An arginine flanked by a glycine and a proline stands out from a loop at one edge of the binding site on the target, a spore coat protein from Pseudomonadota, or possibly one domain of it. The binder is a 77-residue minibinder. All structures and binding effects described here come from computation, and none has been measured.

Target sequence: MTVVAVLQARVTSSRLPGKVLKPLLGRPMLLRQLERIGRAEKIDRIVVATSHEVSDDLLEEVIGAAGYTVYRGNLDNVLDRFYGSVKSLDDDSIAHVVRLTGDCPLVDPQIIDRVIESHLQQGNDYTSNVLEPTWPDGLDVEVMTLKTLYRAHAEASLPSELEHVTSYIYTHPDSFRIGLVKQADDLSAMRWTVDEPEDLNFVESVYERLYSDNPNFGMQHILDLLEGEPHLSVVNDNFERNEGLKKSLKADKAKSNVNQSS

Starting binder sequence: QDEEHEEFLEEFERKIKRKLEEAGEEISPDELVFLLMEVIDEVLDNYDDDDDDDDFEELFEELMKAAIKLFKEYFNR

Here is the predicted structure of the unmutated complex.
């Protein structure tokens, strides 16, 4: 019945230290992302899942002062942190979990709702727009049943499965009903995540142009902006989407002589 | 030999003290967070890139520890 969004975030970042706390129109970037997530009609509760590391103490202070729920868990075992964040809510009505990452300050609440709705209507164990992507990188949404999350937590063992939360689920399609959400136009080459200083500059430019007139701006408003000001885009960088997934597939292939199927 | 972290922490404290004096008036929690992160960025600009990732992460952790301590002291928390 209840849908919980889990936003994973930490202040450590190899290329942009403290990125989730950097200003985006006078508020920490993560708080701007939480504003957008909060506009999704199909999300009932939000929890920010961060680490036990001292560096995340300031993040907990900032998020908590803004009125959001914070869970502290293992830095590297992100699957365990997701599991723990949902379990800590102690709410028997929770049936579905949405996975979101703290590097997506342009996340679109209508796309979140679209993926959740598809998940519920099709009766899937896992539904996402990431396995065959058609949206810009930074609009990723993954939805799973609570039962599926708990099963993945109990059964996953590969480092890639622990780090990437959902890879156990979608690499075992004989065990899980997997749903996809796609749009007609393939915009997956666009990069709207924040990992480099240039990415933050792009997002700042978008917010500066759109937020004051329409705080509820969505993907189409951004696309219209980029059509009129194409120099703002960072789409042409050769950063690969899903580098973690590619490493997971290589790790799984290296273990191909094991006859395990979970 | 690796007293460099101590030097970075001293630079952090010196710079943040100066910026708080320049601000002069009472600042909001968000404004203090931005000041702290700005100074951390400025201090890390001098970090030698040829070190391993573990040393950089340790320094960043130390700077963040100093930042949260100052944040709490500023608001008497």
């Amino acid at each position: 019945m209840t849908v919980v969004a889990v936003l994973q975030a930490r202040v450590t970042s190899s290329r942009l230290p403290g990125k989730v706390l950097k200003p985006l129109l006078g508020r920490p970037m993560l708080l701007r992302q939480l504003e957008r997530i909060g506009r999704a009609e199909k999300i009932d509760r939000i929890v920010v899942a961060t680490s036990h590391e001292v560096s995340d103490d300031l993040l907990e202070e900032v998020i908590g002062a803004a009125g959001y729920t914070v869970y502290r868990g293992n830095l590297d075992n992100v699957l365990d942190r997701f599991y723990g964040s949902v379990k800590s809510l102690d709410d028997d009505s929770i049936a579905h979990v949405v996975r979101l990452t703290g590097d997506c300050p342009l996340v679109d609440p209508q796309i979140i709702d679209r993926v959740i709705e598809s998940h519920l209507q099709q009766g899937n164990d896992y539904t996402s727009n990431v396995l065959e992507p058609t949206w810009p990188d930074g609009l990723d949404v993954e939805v799973m049943t609570l039962k599926t999350l708990y099963r993945a937590h109990a059964e996953a063992s590969l480092p890639s499965e622990l780090e990437h939360v959902t890879s156990y689920i979608y690499t075992h399609p004989d065990s899980f009903r997997i749903g996809l959400v796609k749009q007609a136009d393939d915009l997956s080459a666009m990069r709207w995540t924040v990992d480099e200083p240039e990415d933050l500059n792009f997002v700042e430019s978008v917010y500066e142009r759109l937020y004051s007139d329409n705080p509820n701006f969505g993907m189409q408003h951004i696309l219209d902006l980029l059509e009129g000001e194409p120099h703002l885009s960072v789409v042409n960088d050769n950063f690969e989407r899903n580098e973690g997934l590619k490493k997971s597939l290589k790790a799984d292939k290296a273990k191909s002589n094991v006859n395990q199927s979970s | 030999q690796d007293e460099e972290h101590e030097e970075f922490l001293e630079e952090f404290e010196r710079k943040i003290k100066r910026k708080l004096e320049e601000a002069g008036e009472e600042i909001s929690p968000d404004e203090l967070v931005f000041l702290l992160m700005e100074v951390i960025d400025e201090v890390l600009d001098n970090y030698d890139d040829d070190d391993d990732d573990d040393d950089f992460e340790e320094l960043f952790e130390e700077l963040m520890k100093a930042a949260i301590k100052l944040f709490k002291e500023y608001f008497n928390r």

The binder's second helix lies along the loop carrying the target's Pro23, Arg27 and Pro28, while its third helix covers the target's Val11, Thr12, Pro17 and Leu58. Edits always refer to the binder. Each variant is made from and compared with the baseline, the best design so far.

The first variant combines F34W and E61L. Binder Phe34 rests on the target's Pro23, Gly26, Arg27 and Pro28, and binder Glu61 hydrogen-bonds to target Ser55. Predicted affinity is lower. Tryptophan reaches only Pro23 and Gly26, suggesting a poorer fit to the loop, and leucine cannot make the hydrogen bond.

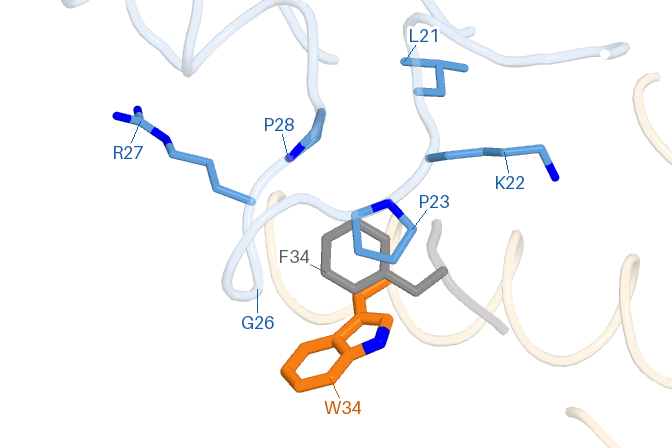
F34W beside target Pro23, Gly26, Arg27 and Pro28, with the old side chain gray, the new one orange and target residues blue. Here and below, any dashes link polar atoms that lie close in one sampled model; only those that persist from model to model count as bonds in the text.

D30Y, E61L, M64L and K72V come next. Binder Asp30 forms a salt bridge with target Arg27, Glu61 bonds to target Ser55, Met64 lies against target Ser55 and Leu58, and Lys72 grazes target Glu61. The combination is computed to be unfavorable. Tyr30 meets the target's Arg27, Pro28 and Leu31 but offers no charge, and Leu64 contacts target Val11 and Ser55 but not Leu58. Either loss could contribute.

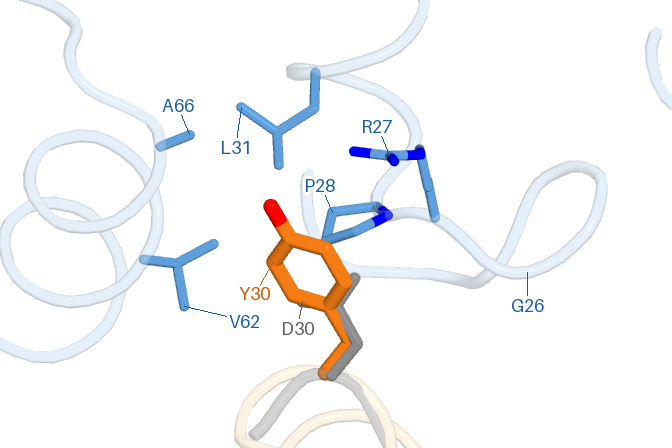
D30Y near target Arg27, Pro28 and Leu31.

D30E lengthens the acid paired with target Arg27, and F60M replaces a ring set against target Val11, Thr12 and Pro17. This variant is much less likely to bind, by the model. The Arg27 bridge survives, but Met60 misses Val11. The binder's Glu61 and Arg77 also lose their polar contacts, though these changes do not clearly account for so large a drop.

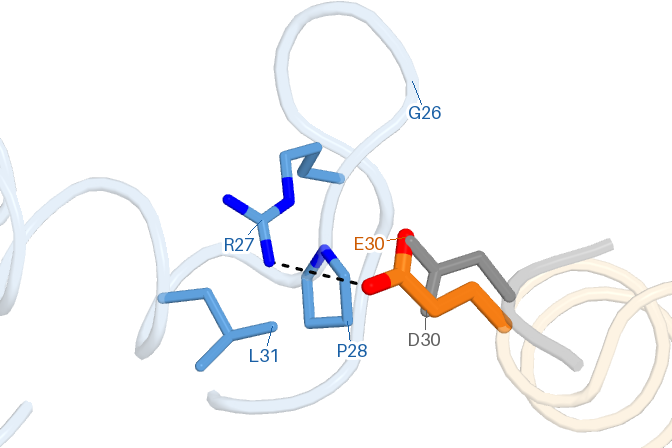
D30E near target Arg27 and Pro28.

H5L alters a residue in the binder's first helix that has no steady contact with the target. Predicted affinity is higher, and H5L enters the baseline. Leu5 is no more engaged than the histidine, and binder Glu61 and Arg77 lose their hydrogen bond and salt bridge, so contacts do not explain the gain. Leucine's preference for helices may stabilize the binder itself.

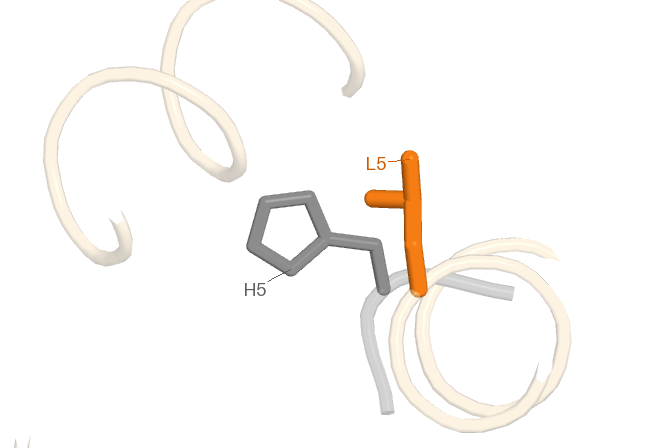
H5L, with no target residue close enough to be drawn.

F34S, F60L, I68L and F71L follow. Phe34 covers the target's Pro23 loop and Phe60 its Val11, Thr12 and Pro17, while Ile68 and Phe71 share target Leu58 and Glu61. Predicted affinity is about the same, and the baseline stays. Leu60 keeps only Pro17, Leu68 preserves the isoleucine's contacts, and Leu71 makes only glancing ones. Ser34 hydrogen-bonds to the backbone of target Gly26, which may offset the lost packing.

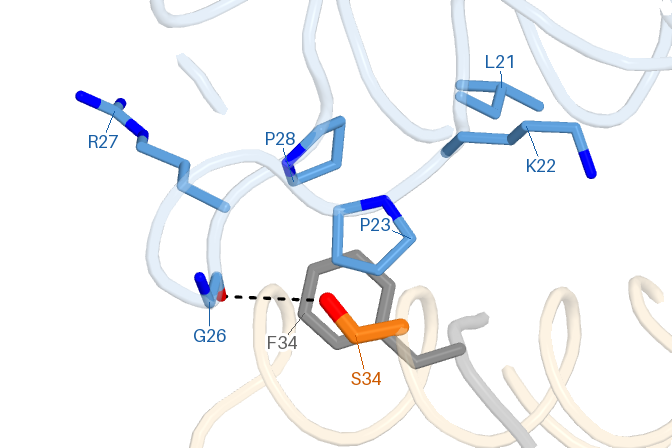
F34S beside target Pro23 and Gly26.

Another variant carries D30F, F34Y, E61Y and I68V. These replace the partner of target Arg27, the ring on the Pro23 loop, a light contact with target Ser55 and the isoleucine on target Asp57, Leu58 and Glu61. By the model, it is less likely to bind. Phe30 spreads across the target's Arg27, Leu31, Val62, Ala65 and Ala66, but the salt bridge is gone. Tyr34 retains only Pro23, and Val68 falls short of target Glu61. The new nonpolar contacts apparently do not cover these losses.

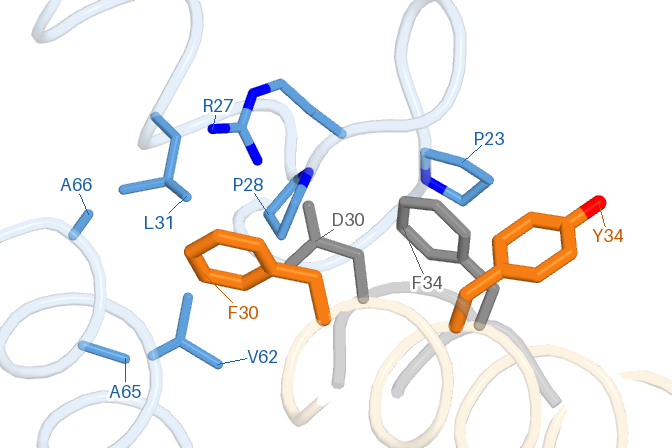
D30F and F34Y with target Pro23, Arg27, Leu31, Val62 and Ala65.

V33A, F34L, E62K and M64E are made together. Binder Val33 skims target Leu21, Leu58 and Val62, Phe34 covers the loop, Glu62 has no steady partner, and Met64 sits on target Val11, Ser55 and Leu58. Predicted affinity is far lower. Leu34 keeps the loop contacts, whereas Glu64 holds only Ser55. A charge placed beside the nonpolar Val11 and Leu58 is a likely cause.

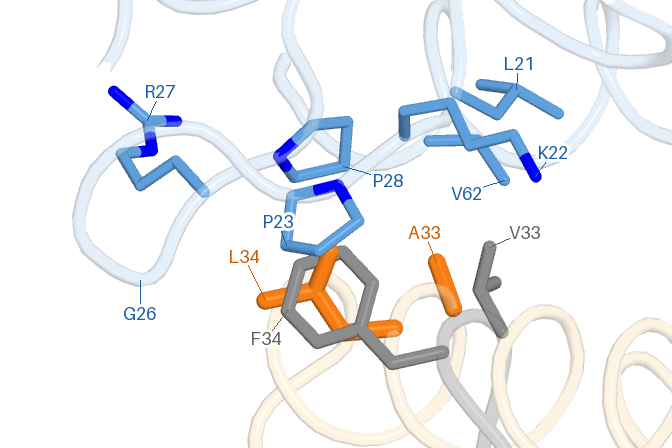
F34L and V33A with target Leu21, Pro23, Pro28 and Val62.

F34W returns with L44M, K65Q and K72S. Besides Phe34 on the loop, these affect Leu44 on target Pro17, Lys65 on target Val54 and Lys72, now bridged to target Glu61. The set is computed to be strongly unfavorable. Trp34 again misses Arg27 and Pro28, Met44 leaves Pro17, and Ser72 loses the salt bridge, although Gln65 still meets Val54. Several losses probably add up.

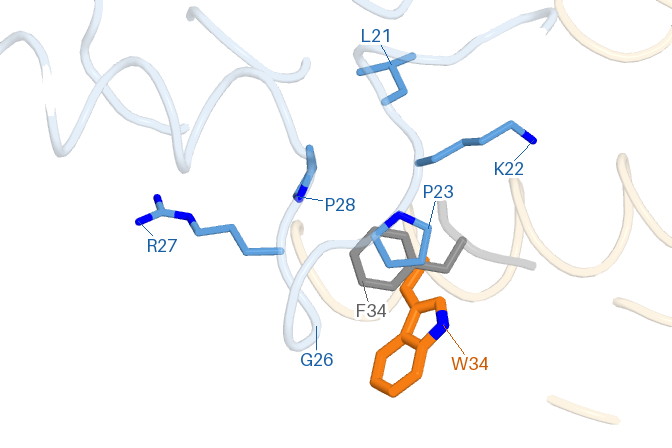
F34W near target Pro23, Gly26, Arg27 and Pro28.

F34L alone replaces the ring lying on target Pro23, Gly26, Arg27 and Pro28. The edit is computed to be roughly neutral and is not kept. Leucine reaches all the same residues, so the loop does not appear to need an aromatic partner.

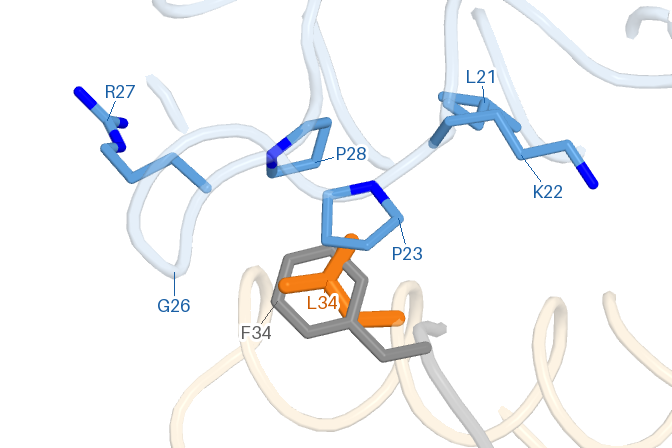
F34L beside target Pro23, Gly26, Arg27 and Pro28.

F34L is then joined by L44A, E61T and F71L. Leu44 contacts target Pro17, binder Glu61 brushes target Ser55, and Phe71 leans on target Leu58 and Glu61. Predicted affinity is lower. Ala44 and Thr61 have no steady partners, and Leu71 lets go of Leu58. Since F34L alone changes little, the cost probably lies among the other edits.

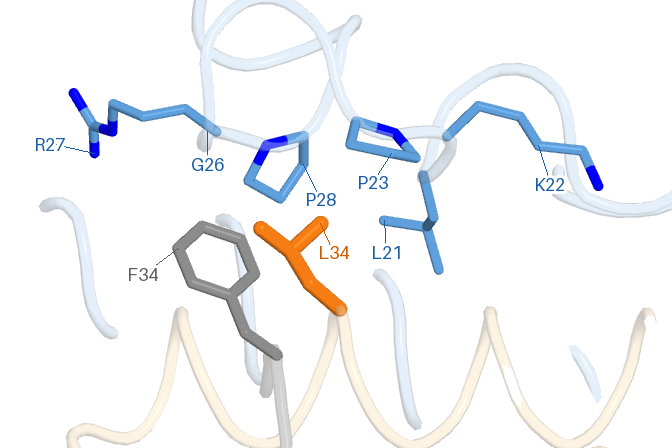
F34L with the target loop from Leu21 to Pro28.

M64F and K65Q change neighboring residues, one on target Val11, Ser55 and Leu58 and the other on target Val54. The pair makes binding much less likely, by the model. Phe64 adds target Leu21 to the methionine's contacts, while Gln65 only grazes Val54 and Ser55. The rigid ring may fit less well than flexible methionine, but K65Q cannot be excluded as the cause.

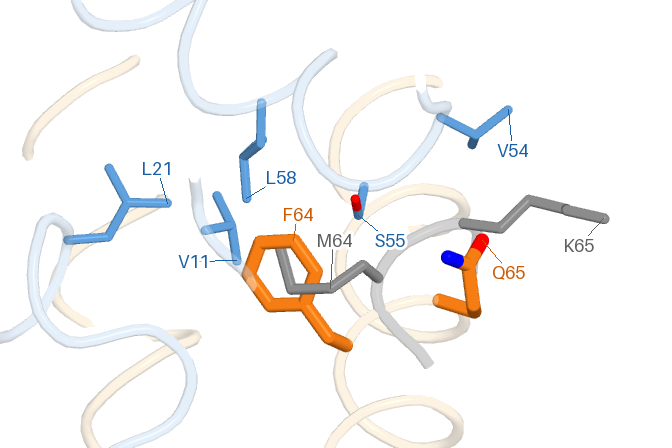
M64F and K65Q with target Val11, Leu21, Val54, Ser55 and Leu58.

F34V, M37L, F60Y and F71E span both interface helices. The original residues cover, respectively, the target's Pro23 loop, Gly18 and Leu21, the patch around Pro17, and Leu58 and Glu61. Predicted affinity is far lower. The model finds no reliable binding arrangement, so new contacts cannot be assigned. An acid facing target Leu58 and Glu61 is one plausible liability.

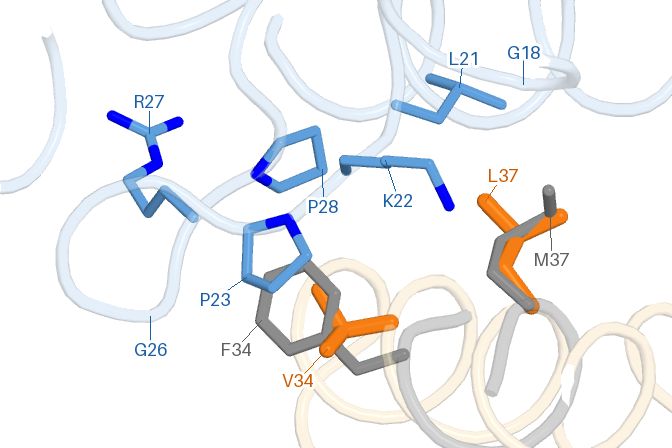
F34V and M37L with target Gly18, Leu21, Pro23 and Pro28.

I68H and F71W replace residues that both contact target Leu58 and Glu61, with Ile68 also reaching target Asp57. The pair is computed to be favorable, and both edits join the baseline. His68 keeps the packing and adds a hydrogen bond to target Glu61, while Trp71 keeps the phenylalanine's partners. A hydrogen-bond donor plausibly suits this acidic stretch. Binder Glu61 now lies close to the like-charged target Glu53.

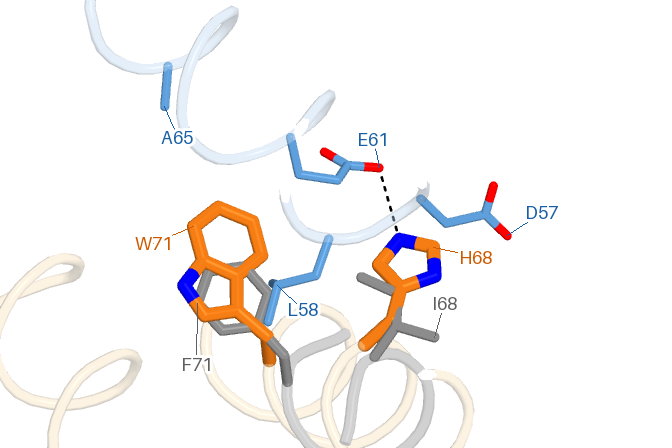
I68H and F71W with target Asp57, Leu58 and Glu61.

The next variant carries F12Y, L44M, E61K and W71F. Phe12 has no steady target contact, Leu44 meets target Pro17, binder Glu61 is near target Glu53, and Trp71 covers target Leu58 and Glu61. Predicted affinity is essentially unchanged, so the baseline stands. Lys61 removes the like-charge pairing and contacts target Ser55, Met44 leaves Pro17, and Phe71 keeps the tryptophan's partners. Gains and losses may cancel.

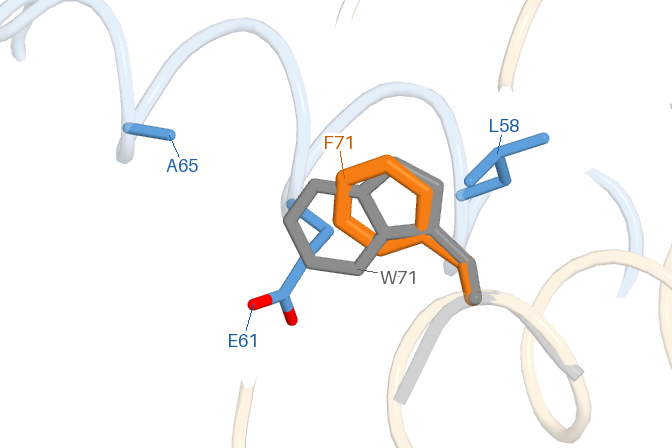
W71F beside target Leu58 and Glu61.

I27L, F34N, E57M and E61K are tested together. Binder Ile27 and Glu57 have no steady partners, Phe34 covers the loop, and binder Glu61 still faces target Glu53. This variant is more likely to bind, by the model, and becomes the baseline. Asn34 contacts target Pro23 and hydrogen-bonds to the Gly26 backbone, as serine does. Met57 reaches target Thr12, Lys61 meets Thr12 and Ser55, and Leu27 remains unengaged. Added packing and reduced repulsion could both help, but no edit is isolated.

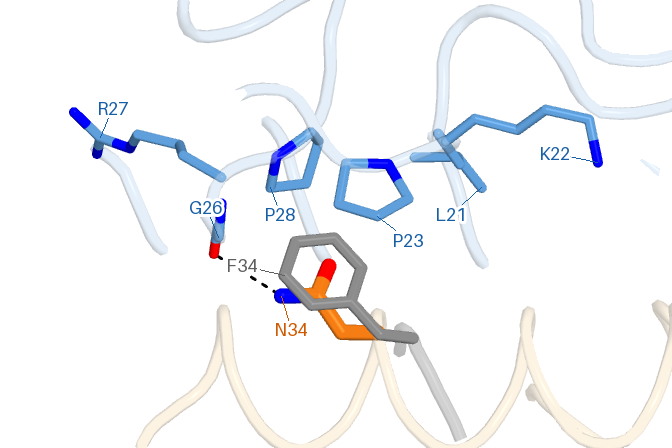
F34N beside target Pro23 and Gly26.

E26P, V33A, N34L and K65A are applied to this baseline. Glu26 has no steady partner, Val33 contacts target Leu21, Pro28 and Val62, Asn34 bonds to target Gly26, and Lys65 rests on target Val54. The set is computed to be about neutral and is not adopted. Ala33 keeps only Val62, and binder Ala65 hardly reaches Val54. Leu34 trades the hydrogen bond for broader packing on the loop, which may compensate.

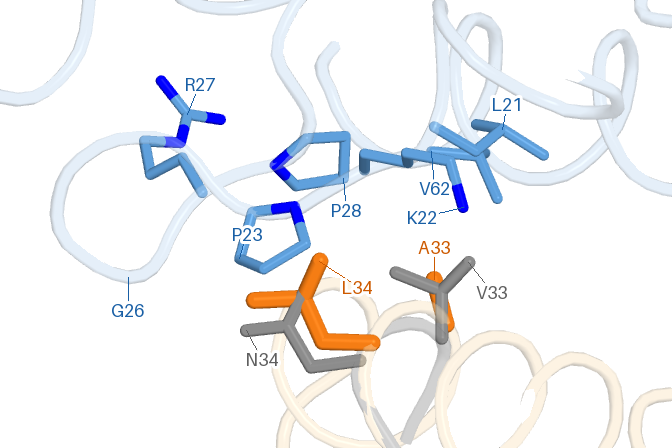
N34L and V33A with target Leu21, Pro23, Gly26, Pro28 and Val62.

The best design overall carries H5L, I27L, F34N, E57M, E61K, I68H and F71W. Its predicted affinity is far higher than that of the starting design, and its interface is modelled with confidence.

Final binder sequence: QDEELEEFLEEFERKIKRKLEEAGEELSPDELVNLLMEVIDEVLDNYDDDDDDDDFMELFKELMKAAHKLWKEYFNR

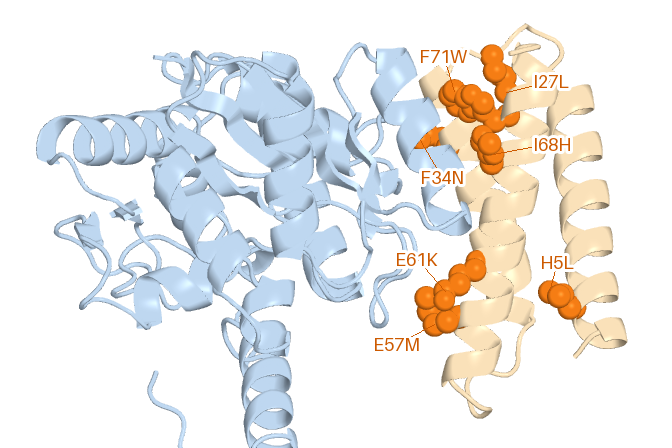
The final complex, with the target pale blue, the binder pale orange and side chains that differ from the start as orange spheres.

On the binder's second helix, the predictions favor Asp30 opposite target Arg27 and a side chain at position 34 that either packs along the loop, as leucine and phenylalanine do, or hydrogen-bonds to the Gly26 backbone, as asparagine and serine do. Met37 on target Leu21 and Asp41 paired with target Lys22 persist in the best design, though neither is tested alone. On the third helix, the predictions favor Phe60 and Met64 over the nonpolar surface formed by target Val11, Pro17 and Leu58, with Met57 and Lys61 near target Thr12. Histidine at 68 and an aromatic ring at 71 appear to suit target Leu58 and Glu61. Leucine at 5 is favored despite making no steady contact.

The choices to avoid, by the model, are aromatic residues at 30, tryptophan or tyrosine at 34, acids at 64 or 71, replacement of Met64 generally, and glutamine at 65. Each occurs only alongside other edits, so these cautions are inferences from combinations.